# A minibinder on the long helix of ribosomal protein bL9c

The surface this binder covers is one face of a long helix in the large ribosomal subunit protein bL9c from Batrachospermaceae. Along it, leucine, isoleucine and alanine side chains lie among glutamates, glutamines and lysines. The binder, a 92-residue helical protein, meets this face mainly with its second and third helices. Every structure and effect described here comes from computation rather than measurement.

Target sequence: MTKKYIELILNEKIEHLGKDGDKIRVSMGYARNYLLPENKASRITSVTLKQIKASQEKHFLLKQEEQIKALELKAILETIYKFTIKKVFNKTGQIFGSVSEKDICKSILDNTGKNIHKNQVILPIIKNIGNYLFKVNLCEDIIAHLEVQVLPEK

Starting binder: DDDDEEDERIPNKFVRKMKRKKKRIIRLLSRGGSGAASAAQSLFSSLASLALYYNKNYHNAKSYKYFIYQFIKIMSNLNKAIRRVRRRRRRQ

Backbone model:
């Protein structure tokens, strides 16, 4: 009897072996008794390799599409740069309520036609009129640096 | 003669279009005035549409990665130009 090893493709992250899609080399017994029956790994065939490469290419292309759209929006936002919000204020000089991320998203939608989720907006606490710097996280490593001007509404 | 290949020529045409649109955007922003931001938005969308078109239709081309790199480079240069225009306005 000779020791036998087999190369497999992981279907999920397994500690000490690798990540989803990694090629691994394991004993035949470990493969036959654990990884294959539980569908934690798949045999390497020309079909399997082609399917993995196609999936990786599709994921890469979708990621590039997302980045292109984020770069467009960054340029549009930073060209406008200053977003004006009008709020009712009280006699003490404080805004009735506060400026929220939702207010920013509405202003961006009104000026650009693009929807931004409030979780993407990084805004300081704003309770008075004035100018404040804020950021919008558009994509991994793509951040728009903007200014909000809060003005009184009669 | 690698520069004369059909795949090579297609990305050069798209890159030239992007560079022309970049120059127009910089001119519009530098002159300012009513509607300059809106006109620049249209050109930014045109740039993105060009890149998205290439991404959909030419992702298998040998030159695909070169084109995406050129798009990112052009957008980086635009961002620097936008920041320069903004700094000049603050000094005034």
């Amino acid at each position: 009897m000779t020791k036998k090893y087999i190369e497999l493709i992981l279907n999920e992250k397994i500690e000490h072996l690798g990540k989803d899609g990694d090629k691994i080399r394991v004993s035949m017994g470990y493969a036959r008794n654990y990884l294959l029956p539980e569908n934690k790994a798949s045999r390497i065939t020309s079909v399997t390799l082609k399917q993995i490469k196609a999936s990786q290419e599709k994921h890469f292309l979708l990621k590039q599409e997302e980045q292109i759209k984020a770069l467009e929006l960054k340029a549009i936002l930073e060209t406008i740069y200053k977003f004006t919000i009008k709020k009712v204020f009280n006699k003490t000089g404080q805004i009735f309520g506060s400026v929220s991320e939702k207010d920013i998203c509405k202003s961006i939608l009104d000026n650009t036609g693009k929807n931004i989720h409030k979780n993407q907006v990084i805004l300081p606490i704003i309770k008075n009129i004035g100018n404040y710097l804020f950021k919008v996280n558009l994509c991994e490593d793509i951040i728009a640096h903007l200014e909000v001007q809060v003005l009184p509404e009669k | 003669d690698d520069d004369d290949e059909e795949d090579e020529r297609i990305p050069n045409k798209f890159v030239r279009k992007m560079k022309r649109k970049k120059k127009r955007i910089i001119r519009l922003l530098s002159r300012g005035g009513s509607g300059a931001a809106s006109a620049a938005q249209s050109l930014f969308s045109s740039l993105a549409s060009l890149a998205l078109y290439y991404n959909k239709n030419y992702h298998n081309a040998k030159s695909y990665k070169y084109f995406i790199y050129q798009f990112i480079k052009i957008m980086s240069n635009l961002n620097k130009a936008i920041r320069r225009v903004r700094r000049r306005r603050r000094r005034q």

Each mutant is made from the best binder so far, called the baseline, and compared with it. Changes are always in the binder.

## The middle of the target helix and its flanks

The first mutant combines A to E at position 37 with F to T at position 71. Under these changes, the interface is predicted to become weaker. Binder F71 rests against target I68, and binder A37 grazes target T79. Neither replacement holds a steady contact, and the binder shifts its pose. Losing the ring's nonpolar cover is a possible cause, although the two changes cannot be separated.

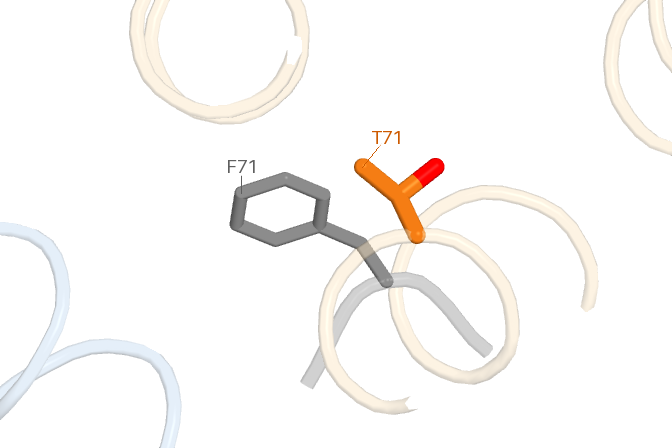
F to T at position 71, with the old binder laid onto the new pose, the old side chain gray and the new one orange; target residues, blue elsewhere, are too distant to draw. Dashes in these pictures mark polar contacts in a single prediction; the description keeps to bonds found in a majority of the models.

With L to Y at position 52 and N to R at position 55, the modelled interface is plausibly far less stable. In the baseline, binder L52 nestles among target E65, I68 and K69, while binder N55 hydrogen-bonds to the backbone of target L61. Both replacements are larger and may crowd the helices, but the mutant has no reliable pose to confirm this.

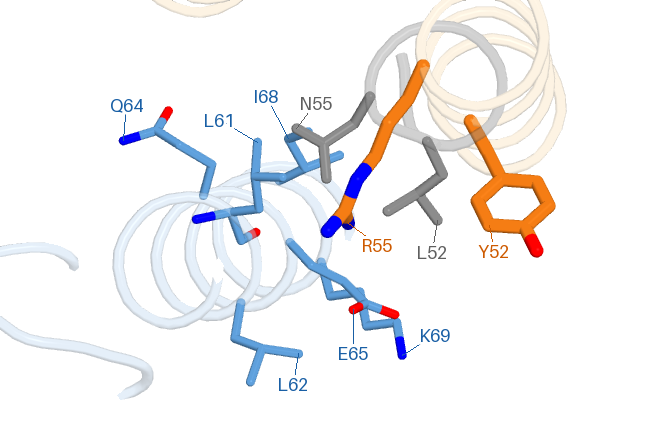
L to Y at position 52 and N to R at position 55, laid onto the baseline pose near target L61, E65, I68 and K69.

Under A to F at position 51 and Y to K at position 64, predicted binding is severely impaired. Binder A51 sits against target I68, where a ring may not fit, and binder Y64 covers target F60 and L61, a nonpolar patch that offers lysine no countercharge. The mutant's placement is uncertain, so both explanations are inferences.

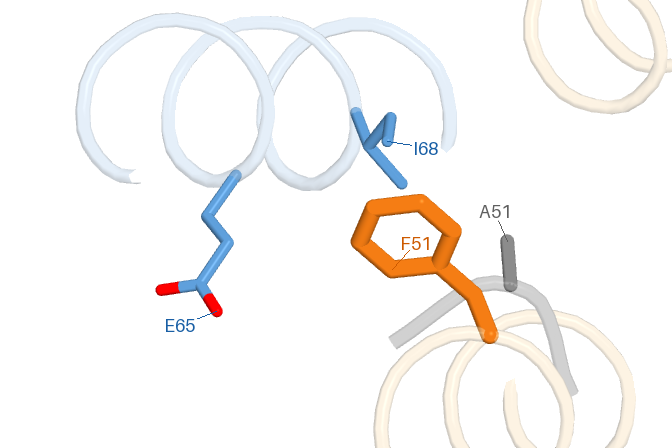
A to F at position 51, beside target E65 and I68.

The computed effect of L to F at position 29 and Q to E at position 41 is negative. The new ring reaches target A75 as well as T79, but binder E41 loses the contact glutamine makes with target I76, and the pose changes. A charged side chain is costly to strip of water, which may keep it away from that isoleucine.

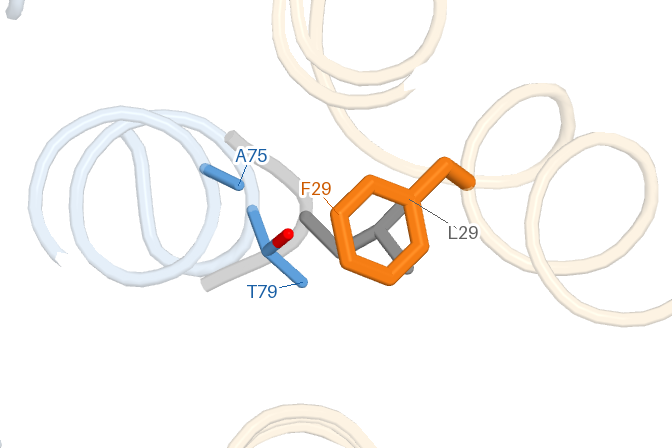
L to F at position 29 near target A75 and T79, with the old binder laid onto the new pose.

## The two ends of the covered face

Under Y to F at position 64 and R to V at position 86, the interface is expected to become much weaker. Binder Y64 meets target F60 and L61 at one end of the site, and binder R86 lies against target Y81 at the other. No dependable pose emerges. Valine may be too short to reach the target's tyrosine, though this pair cannot assign the blame.

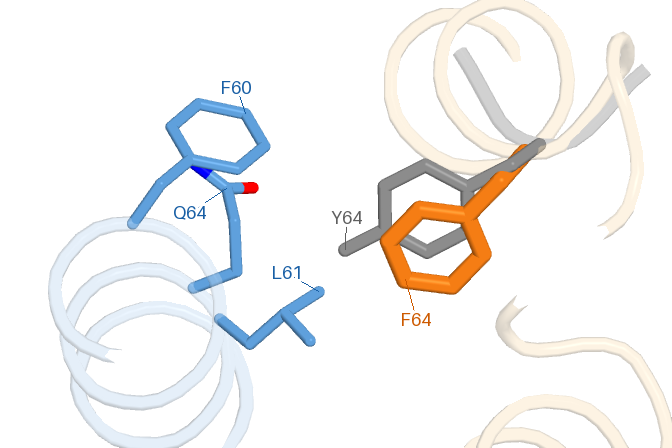
Y to F at position 64, laid onto the baseline pose near target F60, L61 and Q64.

After K to R at position 23, Q to I at position 41 and Y to F at position 64, the modelled interface is plausibly more stable. Binder I41 touches target I80 in addition to I76, a sensible match of nonpolar side chains. Binder F64 keeps target F60 but gives up L61, and position 23 makes no lasting contact either way. Elsewhere, binder N55 gains target I68, while binder F44 loses target T79.

All three changes enter the baseline. Since phenylalanine at 64 is acceptable here, suspicion for the previous result leans toward the valine.

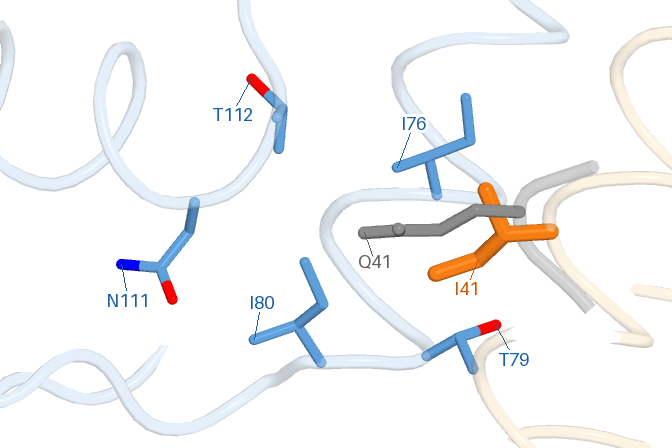
Q to I at position 41, with target I76, T79 and I80.

With L to P at position 29 and F to Y at position 64, predicted binding is badly impaired. Binder L29 only brushes target T79, binder F64 leans on target F60, and the mutant cannot be placed with confidence. Tyrosine already serves at 64 in the starting design, so the likelier cause is proline disturbing the binder's first helix.

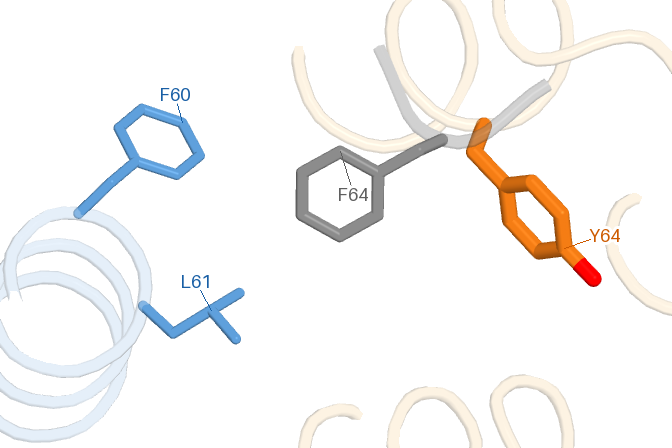
F to Y at position 64, laid onto the baseline pose beside target F60 and L61.

The next mutant carries L to Q at position 29, A to R at position 48 and M to L at position 75, and the predicted effect is strongly negative. The original residues meet target T79 (lightly), E72 and L71, respectively. Arginine might seem a natural partner for that glutamate, but where alanine already touches the target there may be little room. Without a trustworthy pose, this remains a guess.

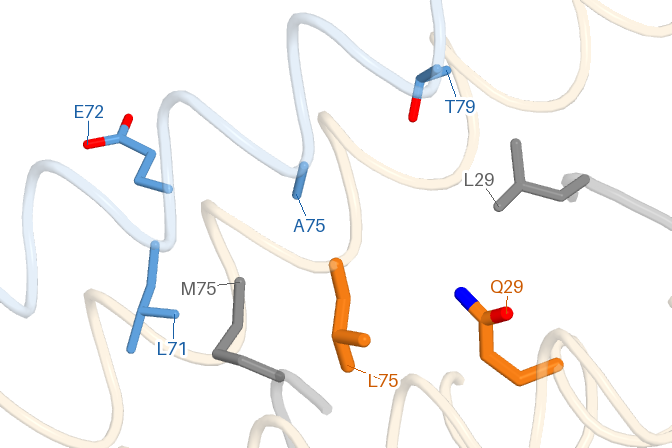
M to L at position 75 and L to Q at position 29, laid onto the baseline pose with target L71, E72, A75 and T79.

## The polar margins

Under A to R at position 37, K to R at position 56 and I to Y at position 68, the interface is predicted to become stronger. Binder R37 settles against target T79, which alanine hardly reaches. Binder R56 forms a salt bridge with target E65, albeit near the like charge of target K69, whereas lysine has no steady partner. Binder Y68 keeps target Q64, adds target I68 and hydrogen-bonds to target Q67.

These gains seem to outweigh two losses: binder F71 leaves target L71, and binder R83 parts from target E78 and K74. All three changes are carried forward.

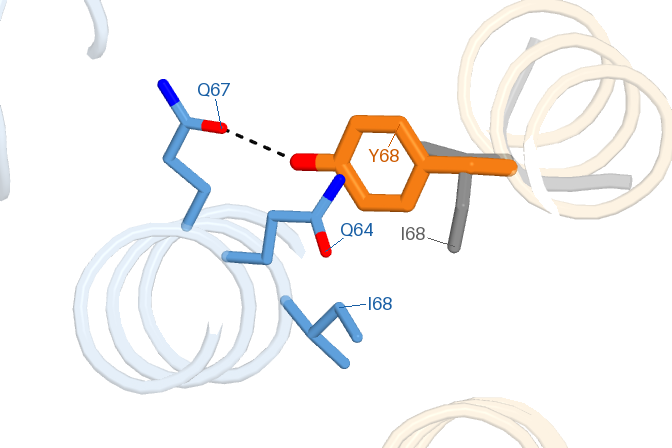
I to Y at position 68, with target Q64, Q67 and I68.

After F to K at position 64, I to T at position 82 and R to F at position 86, the computed interface is plausibly less stable. Binder K64 loses the ring's contact with target Q64 and only skims target L61, which also loses its contacts with binder N55 and H59. Binder T82 retains target E78 but not A75. Binder F86 adds target T79 to Y81, apparently too little to compensate.

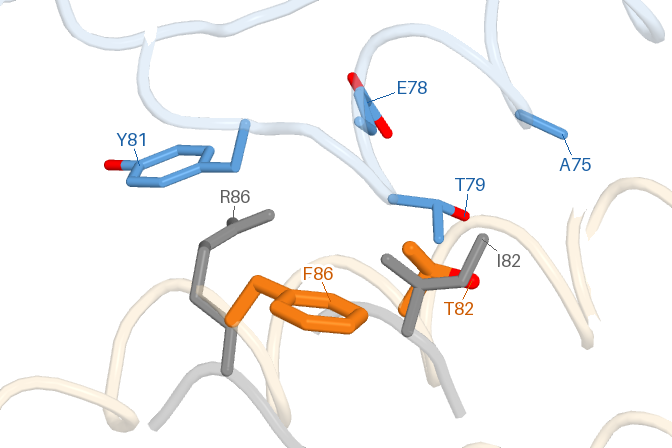
R to F at position 86 and I to T at position 82, with target A75, E78, T79 and Y81.

## The patch around target A75 and I76

Under F to I at position 44 and N to I at position 79, predicted binding is improved. Binder I44 keeps target A75 and I76 and adds E72, while binder I79 extends from target K74 to A75. The two isoleucines may fit snugly around the small alanine. Elsewhere, binder L29, R37 and F71 gain target T79, I80 and L71, respectively, and binder Y68 loses target I68. Both changes join the baseline.

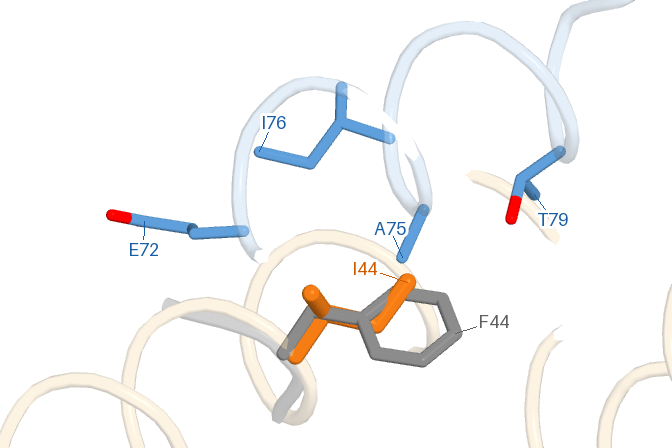
F to I at position 44, with target E72, A75, I76 and T79.

The modelled effect of I to S at position 44, L to E at position 52 and F to W at position 64 is sharply negative. Serine probably leaves target A75 and I76 poorly covered, and glutamate would put a negative charge where leucine meets target E65 and I68. Tryptophan adds bulk near target F60. With no credible pose, their separate roles are unknown.

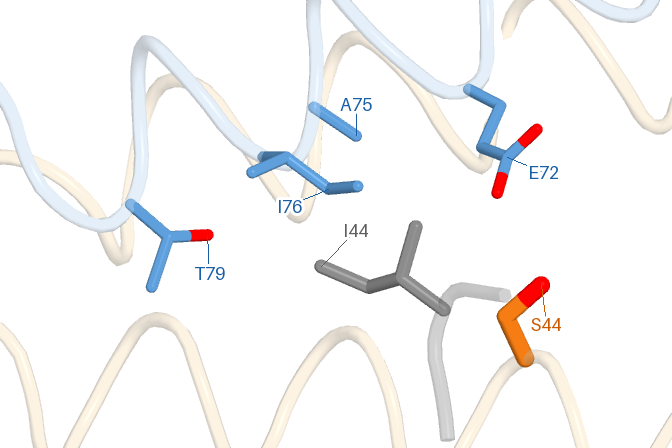
I to S at position 44, laid onto the baseline pose near target E72, A75 and I76.

With I to R at position 44, A to N at position 48 and I to V at position 82, the interface is expected to become far weaker. Binder I82 has only glancing contacts with target A75, E78 and T79. A charge over target A75 and I76, or crowding at target E72, therefore seems a likelier cause, though the pose is again unresolved.

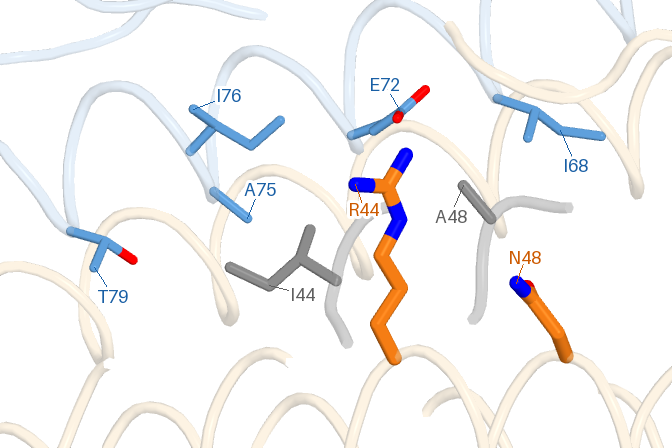
I to R at position 44 and A to N at position 48, laid onto the baseline pose near target E72, A75 and I76.

## The binder's loop and its neighbouring helices

After N to K at position 60 and Y to W at position 68, the predicted interface is plausibly as stable as before. Binder K60 forms a salt bridge with target E57, where asparagine has no regular contact. Binder W68 lies across target Q64, Q67 and I68 but lacks tyrosine's hydrogen bond. Gains and losses may cancel, or each may be small. The baseline stays.

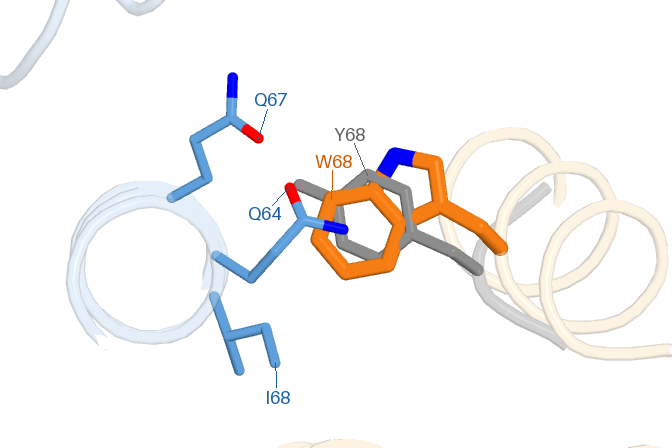
Y to W at position 68, with target Q64, Q67 and I68.

Under L to G at position 29, N to H at position 55 and R to K at position 86, computed binding is greatly impaired. In the baseline, binder L29 meets target T79, binder N55 meets target I68, and binder R86 touches target Y81 while hydrogen-bonding to the backbone of target E78. Glycine may loosen the first helix, histidine may fit poorly, and lysine may miss the bond, but there is no firm pose to judge from.

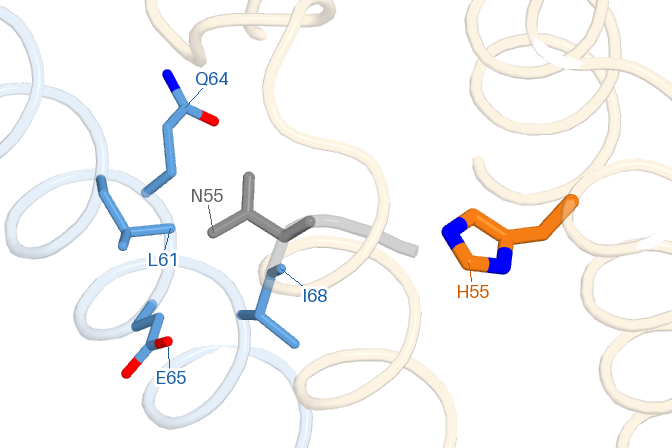
N to H at position 55, laid onto the baseline pose near target L61, Q64, E65 and I68.

The predicted effect of N to L at position 60, F to H at position 64 and R to N at position 83 is about neutral. Binder L60 just grazes target E57. Binder H64 trades contact with target F60 and Q64 for a hydrogen bond to the latter. Binder N83 hydrogen-bonds to target E78, replacing the salt bridge arginine has regained in this baseline and removing a like charge near target K74. These look like even trades, and none is kept.

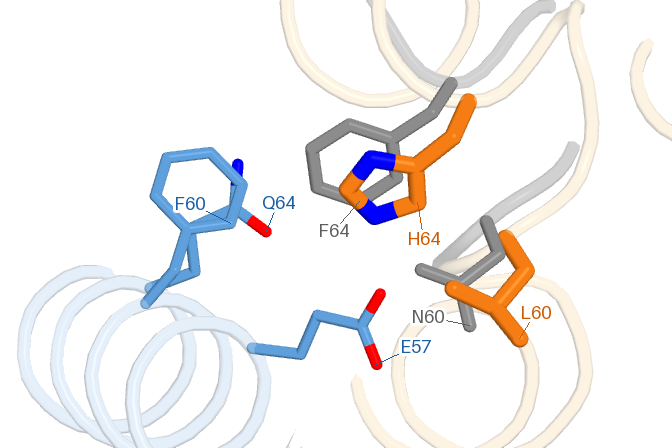
F to H at position 64 and N to L at position 60, with target E57, F60 and Q64.

## The whole interface

The best design is the baseline that acquires isoleucines at 44 and 79. It also carries R23, R37, I41, R56, F64 and Y68, has a confidently modelled interface, and is predicted to bind far better than the start.

Final binder: DDDDEEDERIPNKFVRKMKRKKRRIIRLLSRGGSGARSAAISLISSLASLALYYNRNYHNAKSFKYFYYQFIKIMSNLIKAIRRVRRRRRRQ

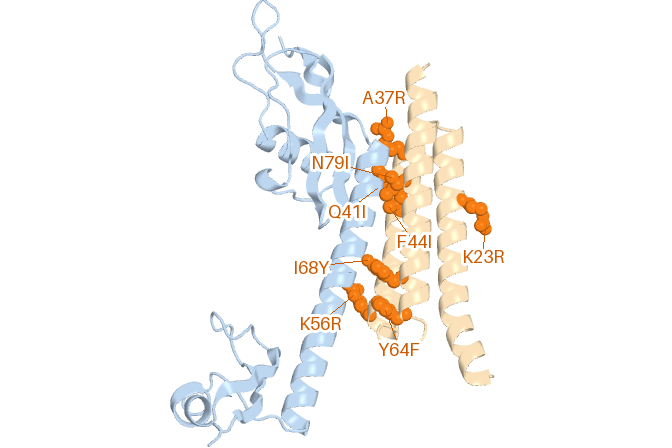
The final complex, with the target pale blue, the binder pale orange and side chains that differ from the start as orange spheres.

The predictions favor a continuous nonpolar stripe on the binder: isoleucines at 41, 44 and 79 over target A75, I76 and I80, and binder L52, F71 and M75 over target I68 and L71. They favor keeping alanine at 48 and 51, asparagine at 55 and leucine at 29. At the margins, they favor long side chains with polar tips: binder R37 at target T79, binder R56 at target E65, binder Y68 at target Q67, and binder R86 at target E78 and Y81. Position 64 accepts phenylalanine or histidine, while added contacts from position 60 bring no evident gain.

The predictions disfavor bulk at 48 and 51, polar or charged replacements at 44, 52 and 71, and helix breakers at 29. Because every mutant combines changes, these preferences are inferences from groups of changes rather than isolated effects.